Mutating a minibinder against a putative PadR family regulator

The target was a putative PadR family transcriptional regulator from Bacillota, or possibly one domain of it.

Target sequence: MVEGEMLKGVLKILVLKLISNEDLYGYALVKKLTQQSDGLVTIKEGTLYPILHSFEQSKDVSSYWQESETGRKRKYYQITEQGKETLKELITKWRQLETATNNVLGG

Starting binder sequence: SSKMAEIEKKHAKHFKELMKTVAKIKAEHRRKVAEKRAAGQDSDAAIDALKAEQLDNFTDAYADFFGKMGVAKKRILSQ

In silico complex, binder last:
């Protein structure tokens, strides 16, 4: 399991990317993150919800409630146009970090 | 500042309350999973439904927590 403060920035990018592909509620996000990382990346509620809150506060993500099959309302997260621009910036910075890290590590 | 210290103290109180609620949600989830397993009703779909319910409960708890943090900050800063 890979999780911690060193990964929080990466998790923000991954969460926003998943939401950019489709509107998702909390468990759907957790499931897709695990599935698409082949189980190498998981996220706990204590990391997930602060990330989602931060994106709502910055207006990179909006939310709406929709009734589930069980009658319970679920909060779905949707990327905004601003969020699409933020995602592009985050991916760019990630690739710069990847290059810098490889240069320092020799790899 | 004195106001920032007061805000931090209030936020710490709300965070402690949130952690108690989170612990309750986790305990309830474990209990429900154990009940399904004991009854032989622990299909993948049944366990997935319980996981989704747990996350829905976390969503509510965190929404309440963030709401309280915002209200406390606004009140103290306006004093």

All structures and binding effects here were computed, and none was measured.

Round 1 tested Y62E. Tyr62, on the binder's second helix, lay against the target's Glu45 and Tyr49. The variant's affinity was estimated to be far lower than that of the running best, the starting design. No reliable bound structure emerged. Glutamate probably suffered both from lacking a ring and from bringing a negative charge close to Glu45.

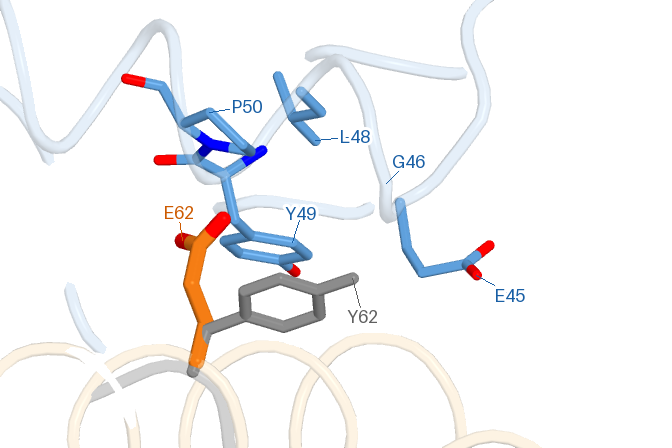
Y62E laid onto the earlier design's pose near target Glu45, Tyr49 and Pro50, with the old side chain gray, the new one orange and target residues blue. Each close-up shows one of several predicted models, with close polar atoms joined by dashes; a bond that most other predictions lack is treated as absent in the text.

Round 2 tried T59W. The binder's Thr59 hydrogen-bonded to target Tyr49 and touched both it and Lys75. The mutation produced much weaker predicted binding and was dropped. The binder could not be placed with confidence, perhaps because a bulky indole neither fitted the space nor replaced the threonine hydroxyl.

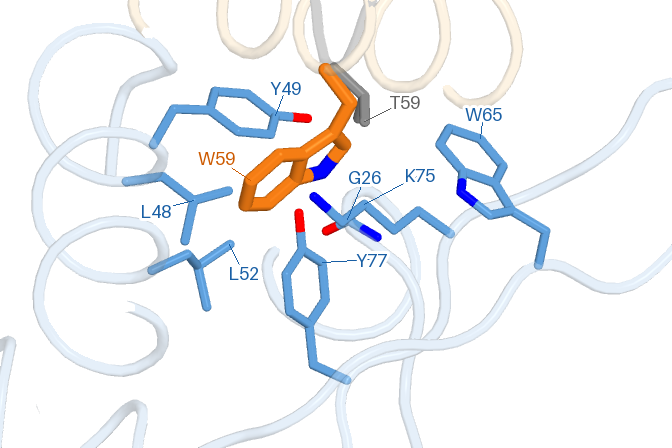
T59W laid onto the earlier design's pose near target Tyr49, Trp65, Lys75 and Tyr77.

Round 3 made F58N, replacing a binder ring that rested on the target's Glu45 and Tyr49. This sharply reduced modelled binding and was not kept. The complex had no dependable arrangement. A short polar amide was probably a poor cover for the tyrosine ring and the carbon portion of the glutamate.

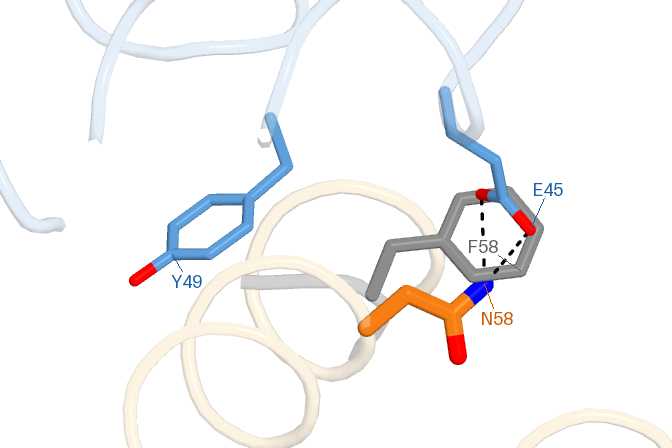
F58N with target Glu45 and Tyr49.

Round 4 introduced L55A. The binder's Leu55 touched target Gly26, Tyr27 and Tyr49, and made a backbone hydrogen bond to Tyr49. With the running best as the baseline, L55A raised predicted affinity, and it was carried forward. Ala55 retained the Tyr27 contact and the hydrogen bond but gave up the other packing. The lost contacts did not explain the gain, though leucine's branched shape may have fitted awkwardly.

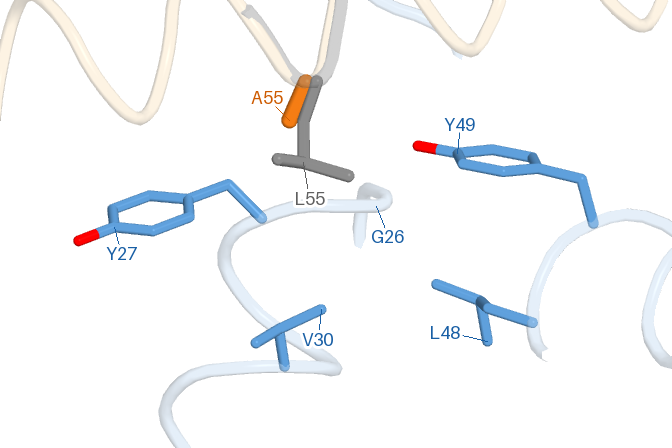
L55A with target Gly26, Tyr27 and Tyr49.

Round 5 tested Y62W, enlarging the binder ring that met target Glu45 and Tyr49. Once it was in the sequence, expected affinity was much lower, so Tyr62 stayed. Trp62 hydrogen-bonded to Glu45 and touched the target's Gly46, Tyr49 and Pro50, while the binder's Phe66 lost contact with Pro50. The larger ring may have crowded its neighbour, and being aromatic was apparently not enough here.

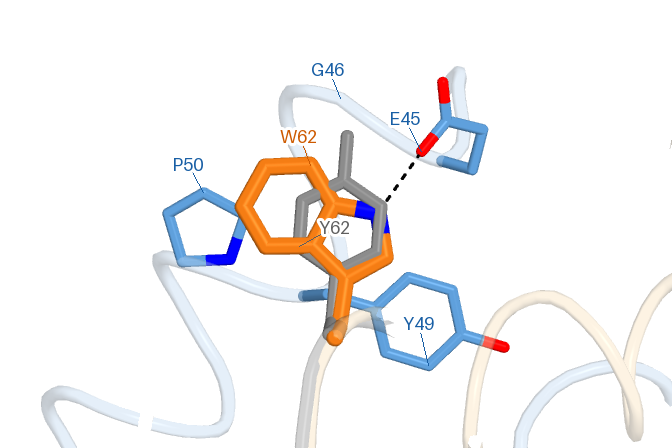
Y62W with target Glu45, Gly46, Tyr49 and Pro50.

Round 6 tried D60H. The binder's Asp60 formed a salt bridge with Arg72, on a target strand. The variant's affinity was estimated to be lower than that of the running best, and it was set aside. His60 leaned on target Trp65 and Lys73 and hydrogen-bonded to the Lys73 backbone, and the binder's Thr59 and Ala63 also reached Trp65. These additions apparently did not make up for the lost charge pair.

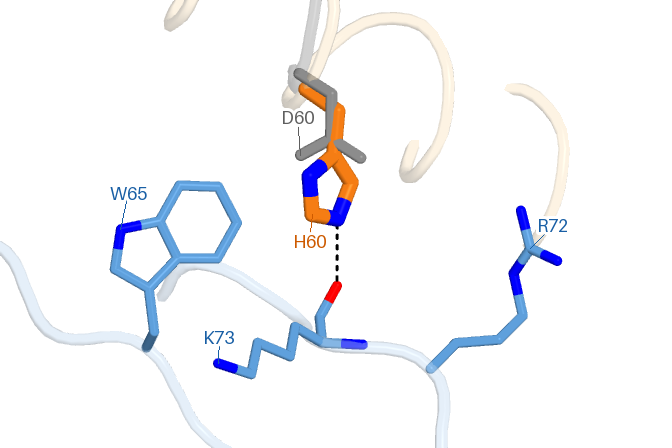
D60H with target Trp65, Arg72 and Lys73.

Round 7 made F58M, at the binder phenylalanine lying against target Glu45 and Tyr49. The result was weaker predicted binding, and Phe58 remained. Methionine touched the same residues, so the contacts alone gave no explanation. Its flexible, unbranched chain may have filled the space less snugly.

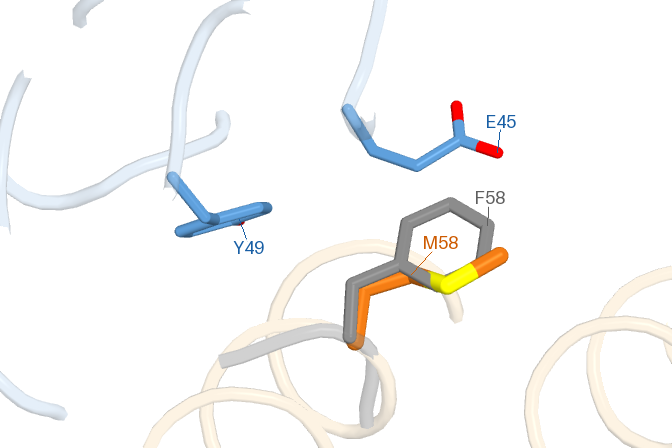
F58M with target Glu45 and Tyr49.

Round 8 introduced K26F. Lys26, on the binder's first helix, made a salt bridge with the target's Glu45. The mutation greatly reduced computed binding and was discarded. No trustworthy complex was obtained. Phenylalanine could not offset the charge of Glu45, which may have mattered particularly because the binder's Phe58 and Tyr62 also covered that glutamate.

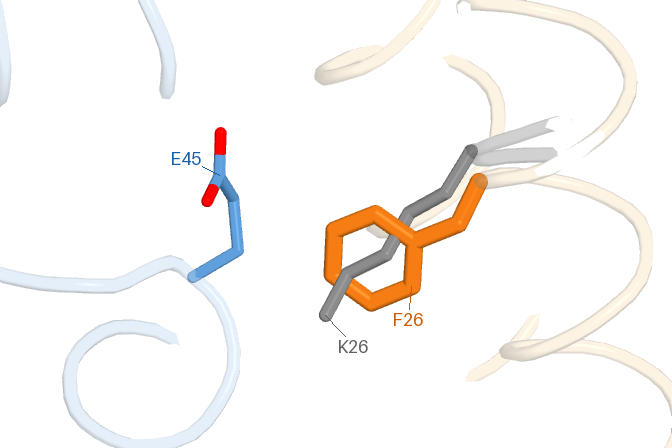
K26F with target Glu45.

Round 9 combined K51F+T59I. The binder's Lys51 lay along target Tyr27, and its Thr59 touched target Tyr49 and Lys75, with a hydrogen bond to Tyr49. Relative to the running best, the pair lowered predicted affinity by a wide margin, and neither was kept. Phe51 and Ile59 retained the packing, but the side-chain hydrogen bond was gone. The binder also lost Ala55's backbone hydrogen bond to Tyr49 and Ala52's contact with Tyr27, while its Tyr62 reached target Pro50. Poorer anchoring at Tyr49 was a plausible cause, though the two mutations could not be separated.

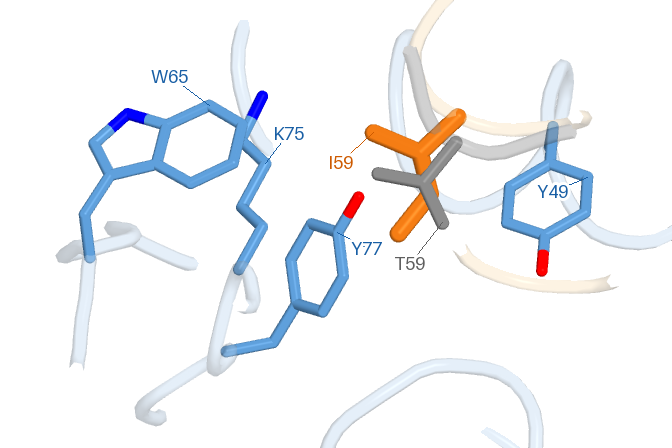
T59I with target Tyr49, Trp65, Lys75 and Tyr77.

Round 10 tested Y62K, placing a positive charge where the binder's tyrosine met target Glu45 and Tyr49. With it in the sequence, expected affinity was far lower, and the running best stood. The bound arrangement was uncertain. Lysine could in principle have paired with Glu45, so the result suggested that the shape of the ring mattered more than charge.

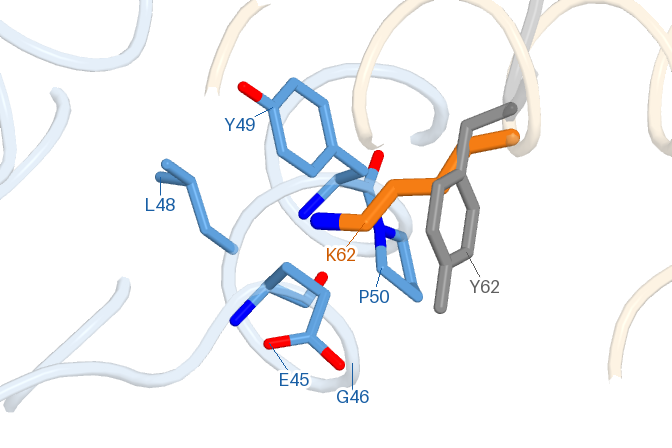
Y62K laid onto the earlier design's pose near target Glu45, Tyr49 and Pro50.

Round 11 tried Y62P, at the same binder tyrosine beside target Glu45 and Tyr49. Its affinity was estimated to be far below that of the running best, so it too was dropped. Again there was no convincing complex. Proline removed the aromatic surface and, lacking a backbone amide hydrogen, probably disturbed the helix as well.

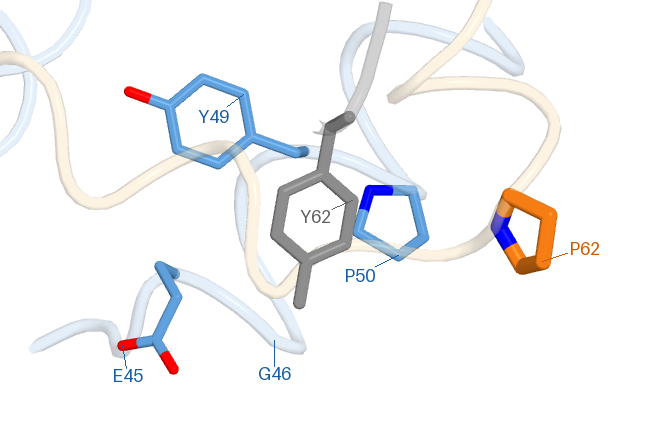
Y62P laid onto the earlier design's pose near target Glu45, Gly46, Tyr49 and Pro50.

Round 12 made A63D. Ala63, on the binder's second helix, had no consistent contact with the target. The mutation produced much tighter predicted binding and joined L55A in the running best. Asp63 lay against Lys75, on a target strand, and formed a salt bridge with it. It also came near the target's like-charged Glu56, but the new attraction apparently outweighed that repulsion.

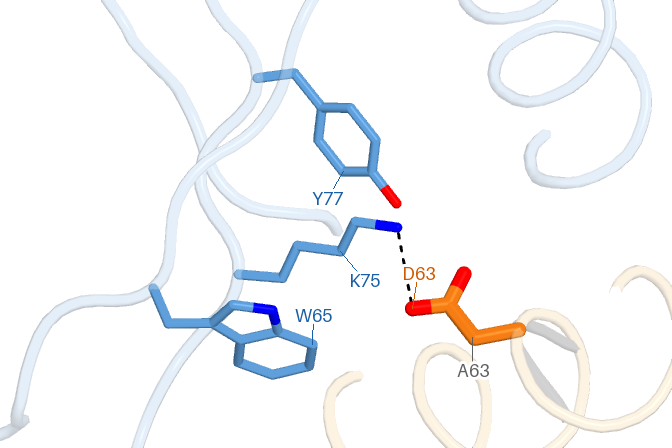
A63D with target Trp65, Lys75 and Tyr77.

Round 13 introduced D63Q, replacing the binder aspartate that paired with target Lys75 and sat near target Glu56. This reduced modelled binding, and Asp63 was retained. Gln63 hydrogen-bonded to Lys75 and touched target Trp65, and the binder's Phe66 picked up contact with target Tyr49. A neutral hydrogen bond seemed to be worth less than the salt bridge, even with the repulsion removed.

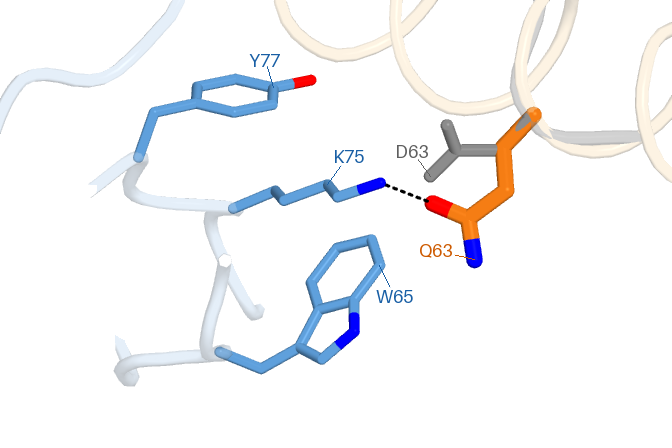
D63Q with target Trp65, Lys75 and Tyr77.

Round 14 tested D63S at the same binder partner of target Lys75. Against the running best, it lowered predicted affinity and was not adopted. Ser63 only grazed Lys75. The binder's Phe66 again gained contact with target Tyr49, while its Asp56 stopped packing against target Arg74. With both a longer and a shorter neutral residue falling behind, the negative charge looked like the useful feature.

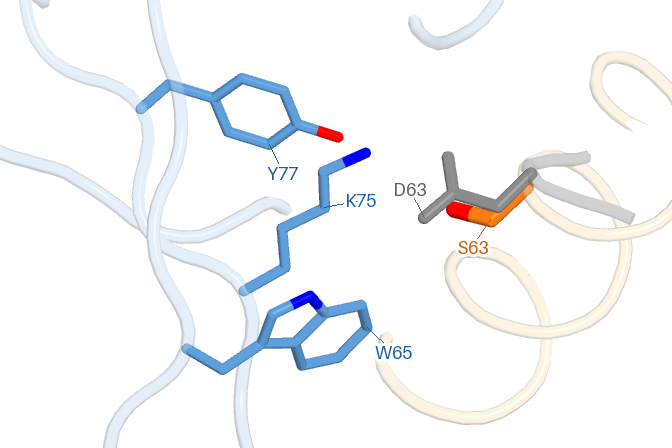
D63S with target Trp65, Lys75 and Tyr77.

Round 15 combined A55W+G70A. The binder's Ala55 touched target Tyr27 and made a backbone hydrogen bond to target Tyr49, while its Gly70 had no regular partner on the target. Once both mutations were in, expected affinity was higher, and both were carried forward. Trp55 kept the hydrogen bond and spread across the target's Tyr27, Val30, Lys44, Glu45, Leu48 and Tyr49. Ala70 stayed clear of the target. Elsewhere, the binder's Phe66 gained contact with Tyr49 and its Asp56 lost packing against target Arg74. Its Asp63 no longer sat near target Glu56 and stopped packing against Lys75, though that salt bridge survived.

The indole may have filled a largely nonpolar hollow, and alanine may have steadied the helix relative to glycine, but neither mutation was tested alone. Since alanine had already outdone leucine at binder position 55, size alone did not account for the results there.

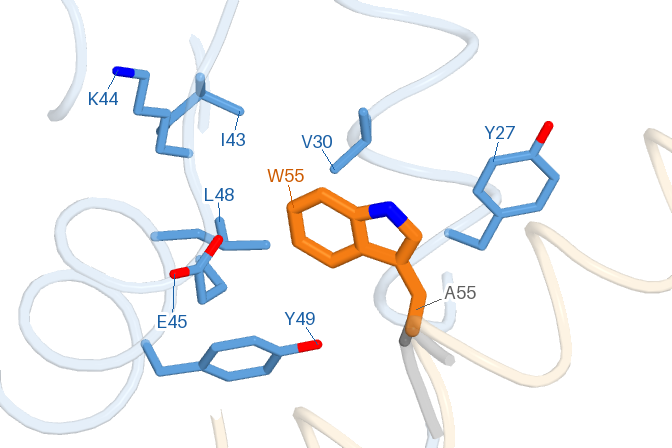
A55W with target Tyr27, Val30, Lys44, Glu45, Leu48 and Tyr49.

Round 16 tried D60E, lengthening the binder acid that paired with target Arg72. The variant's affinity was estimated to be close to that of the running best, which stayed in place. Glu60 preserved the salt bridge and added contact with target Trp65. Taken with the histidine result, this suggested that charge mattered here more than length or extra packing.

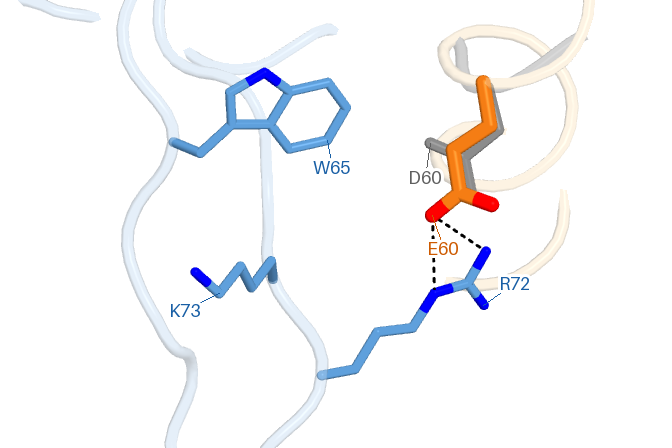
D60E with target Trp65, Arg72 and Lys73.

Round 17 made K51L, at the binder lysine lying along target Tyr27. Predicted binding was essentially unaltered, and Lys51 was kept. Leucine touched the same ring, so the lysine probably contributed through its carbon chain more than its charge. This cast some suspicion on T59I in round 9, but could not clear the bulkier phenylalanine at position 51.

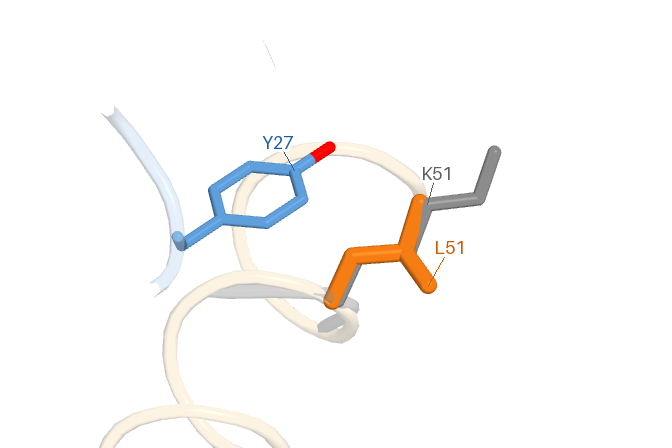
K51L with target Tyr27.

Round 18 introduced F58L, where the binder's ring covered target Glu45 and Tyr49. It left modelled binding about where it was and was not carried forward. Leu58 maintained the same contacts, so an aromatic ring did not appear essential. Branched leucine may have filled the site better than methionine, although methionine had been tested in an earlier design.

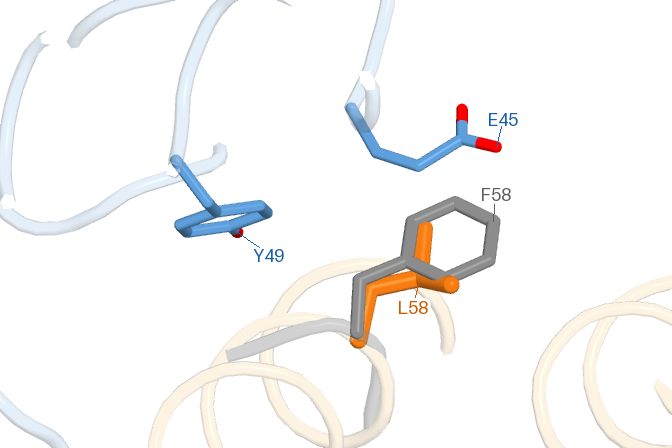
F58L with target Glu45 and Tyr49.

Round 19 tested F66Y. The binder's Phe66 rested against the target's Tyr49, Pro50 and His53. With the running best as the baseline, predicted affinity stayed roughly level, and the phenylalanine remained. Tyr66 touched only His53. The added hydroxyl may have shifted the ring, and the small effect suggested some tolerance at this end of the interface.

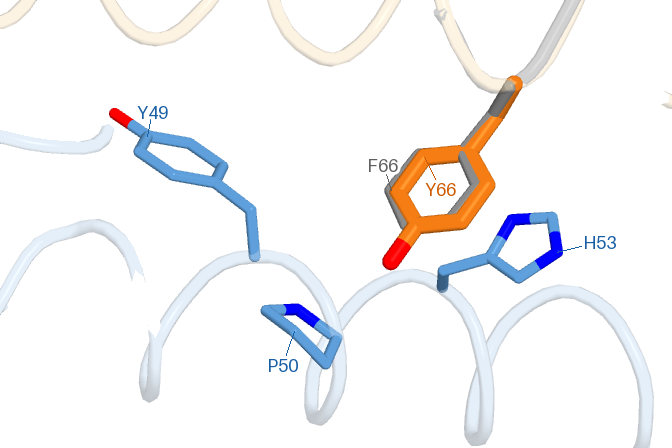
F66Y with target Tyr49, Pro50 and His53.

The best design overall came from round 15 and differed from the start by L55W+A63D+G70A. It had a confidently modelled interface and was predicted to bind far better than the starting design.

Final binder sequence: SSKMAEIEKKHAKHFKELMKTVAKIKAEHRRKVAEKRAAGQDSDAAIDALKAEQWDNFTDAYDDFFGKMAVAKKRILSQ

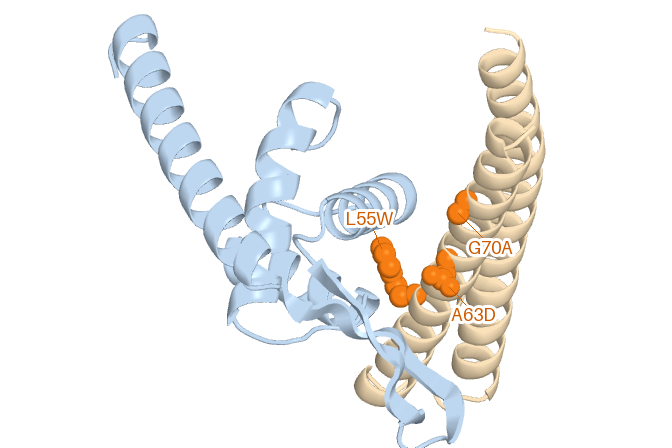
The whole final complex, with the target pale blue, the binder pale orange and the side chains that differ from the start as orange spheres.

Overall, the predictions favored a binder whose second helix covered the target's Tyr27, Glu45 and Tyr49 with well-fitted, largely nonpolar side chains. At binder position 62 they favored tyrosine over every replacement tried, and at 59 the small, hydrogen-bonding threonine. Position 58 suited phenylalanine or leucine. Tryptophan at 55 made broad contact, though its predicted benefit was shared with the helix-friendly Ala70. Position 51 accepted lysine or leucine against Tyr27, and 66 accepted phenylalanine or tyrosine against the target's His53.

Around that core, the predictions favored complementary charges: lysine at binder position 26 for target Glu45, aspartate or glutamate at 60 for target Arg72, and aspartate at 63 for target Lys75, which gave the largest predicted gain. The final model also paired the binder's Asp48 and Asp56 with the target's Lys31 and Arg74, hydrogen-bonded the binder's Asn57 to Arg72 and set its Val22 against Glu45, though none of these binder residues was varied. The predictions argued against trading the tested salt bridges for neutral contacts, putting tryptophan at 59, using asparagine or methionine at 58, and placing a charge, a proline or a larger ring at 62. Extra contacts alone were a poor guide to predicted affinity.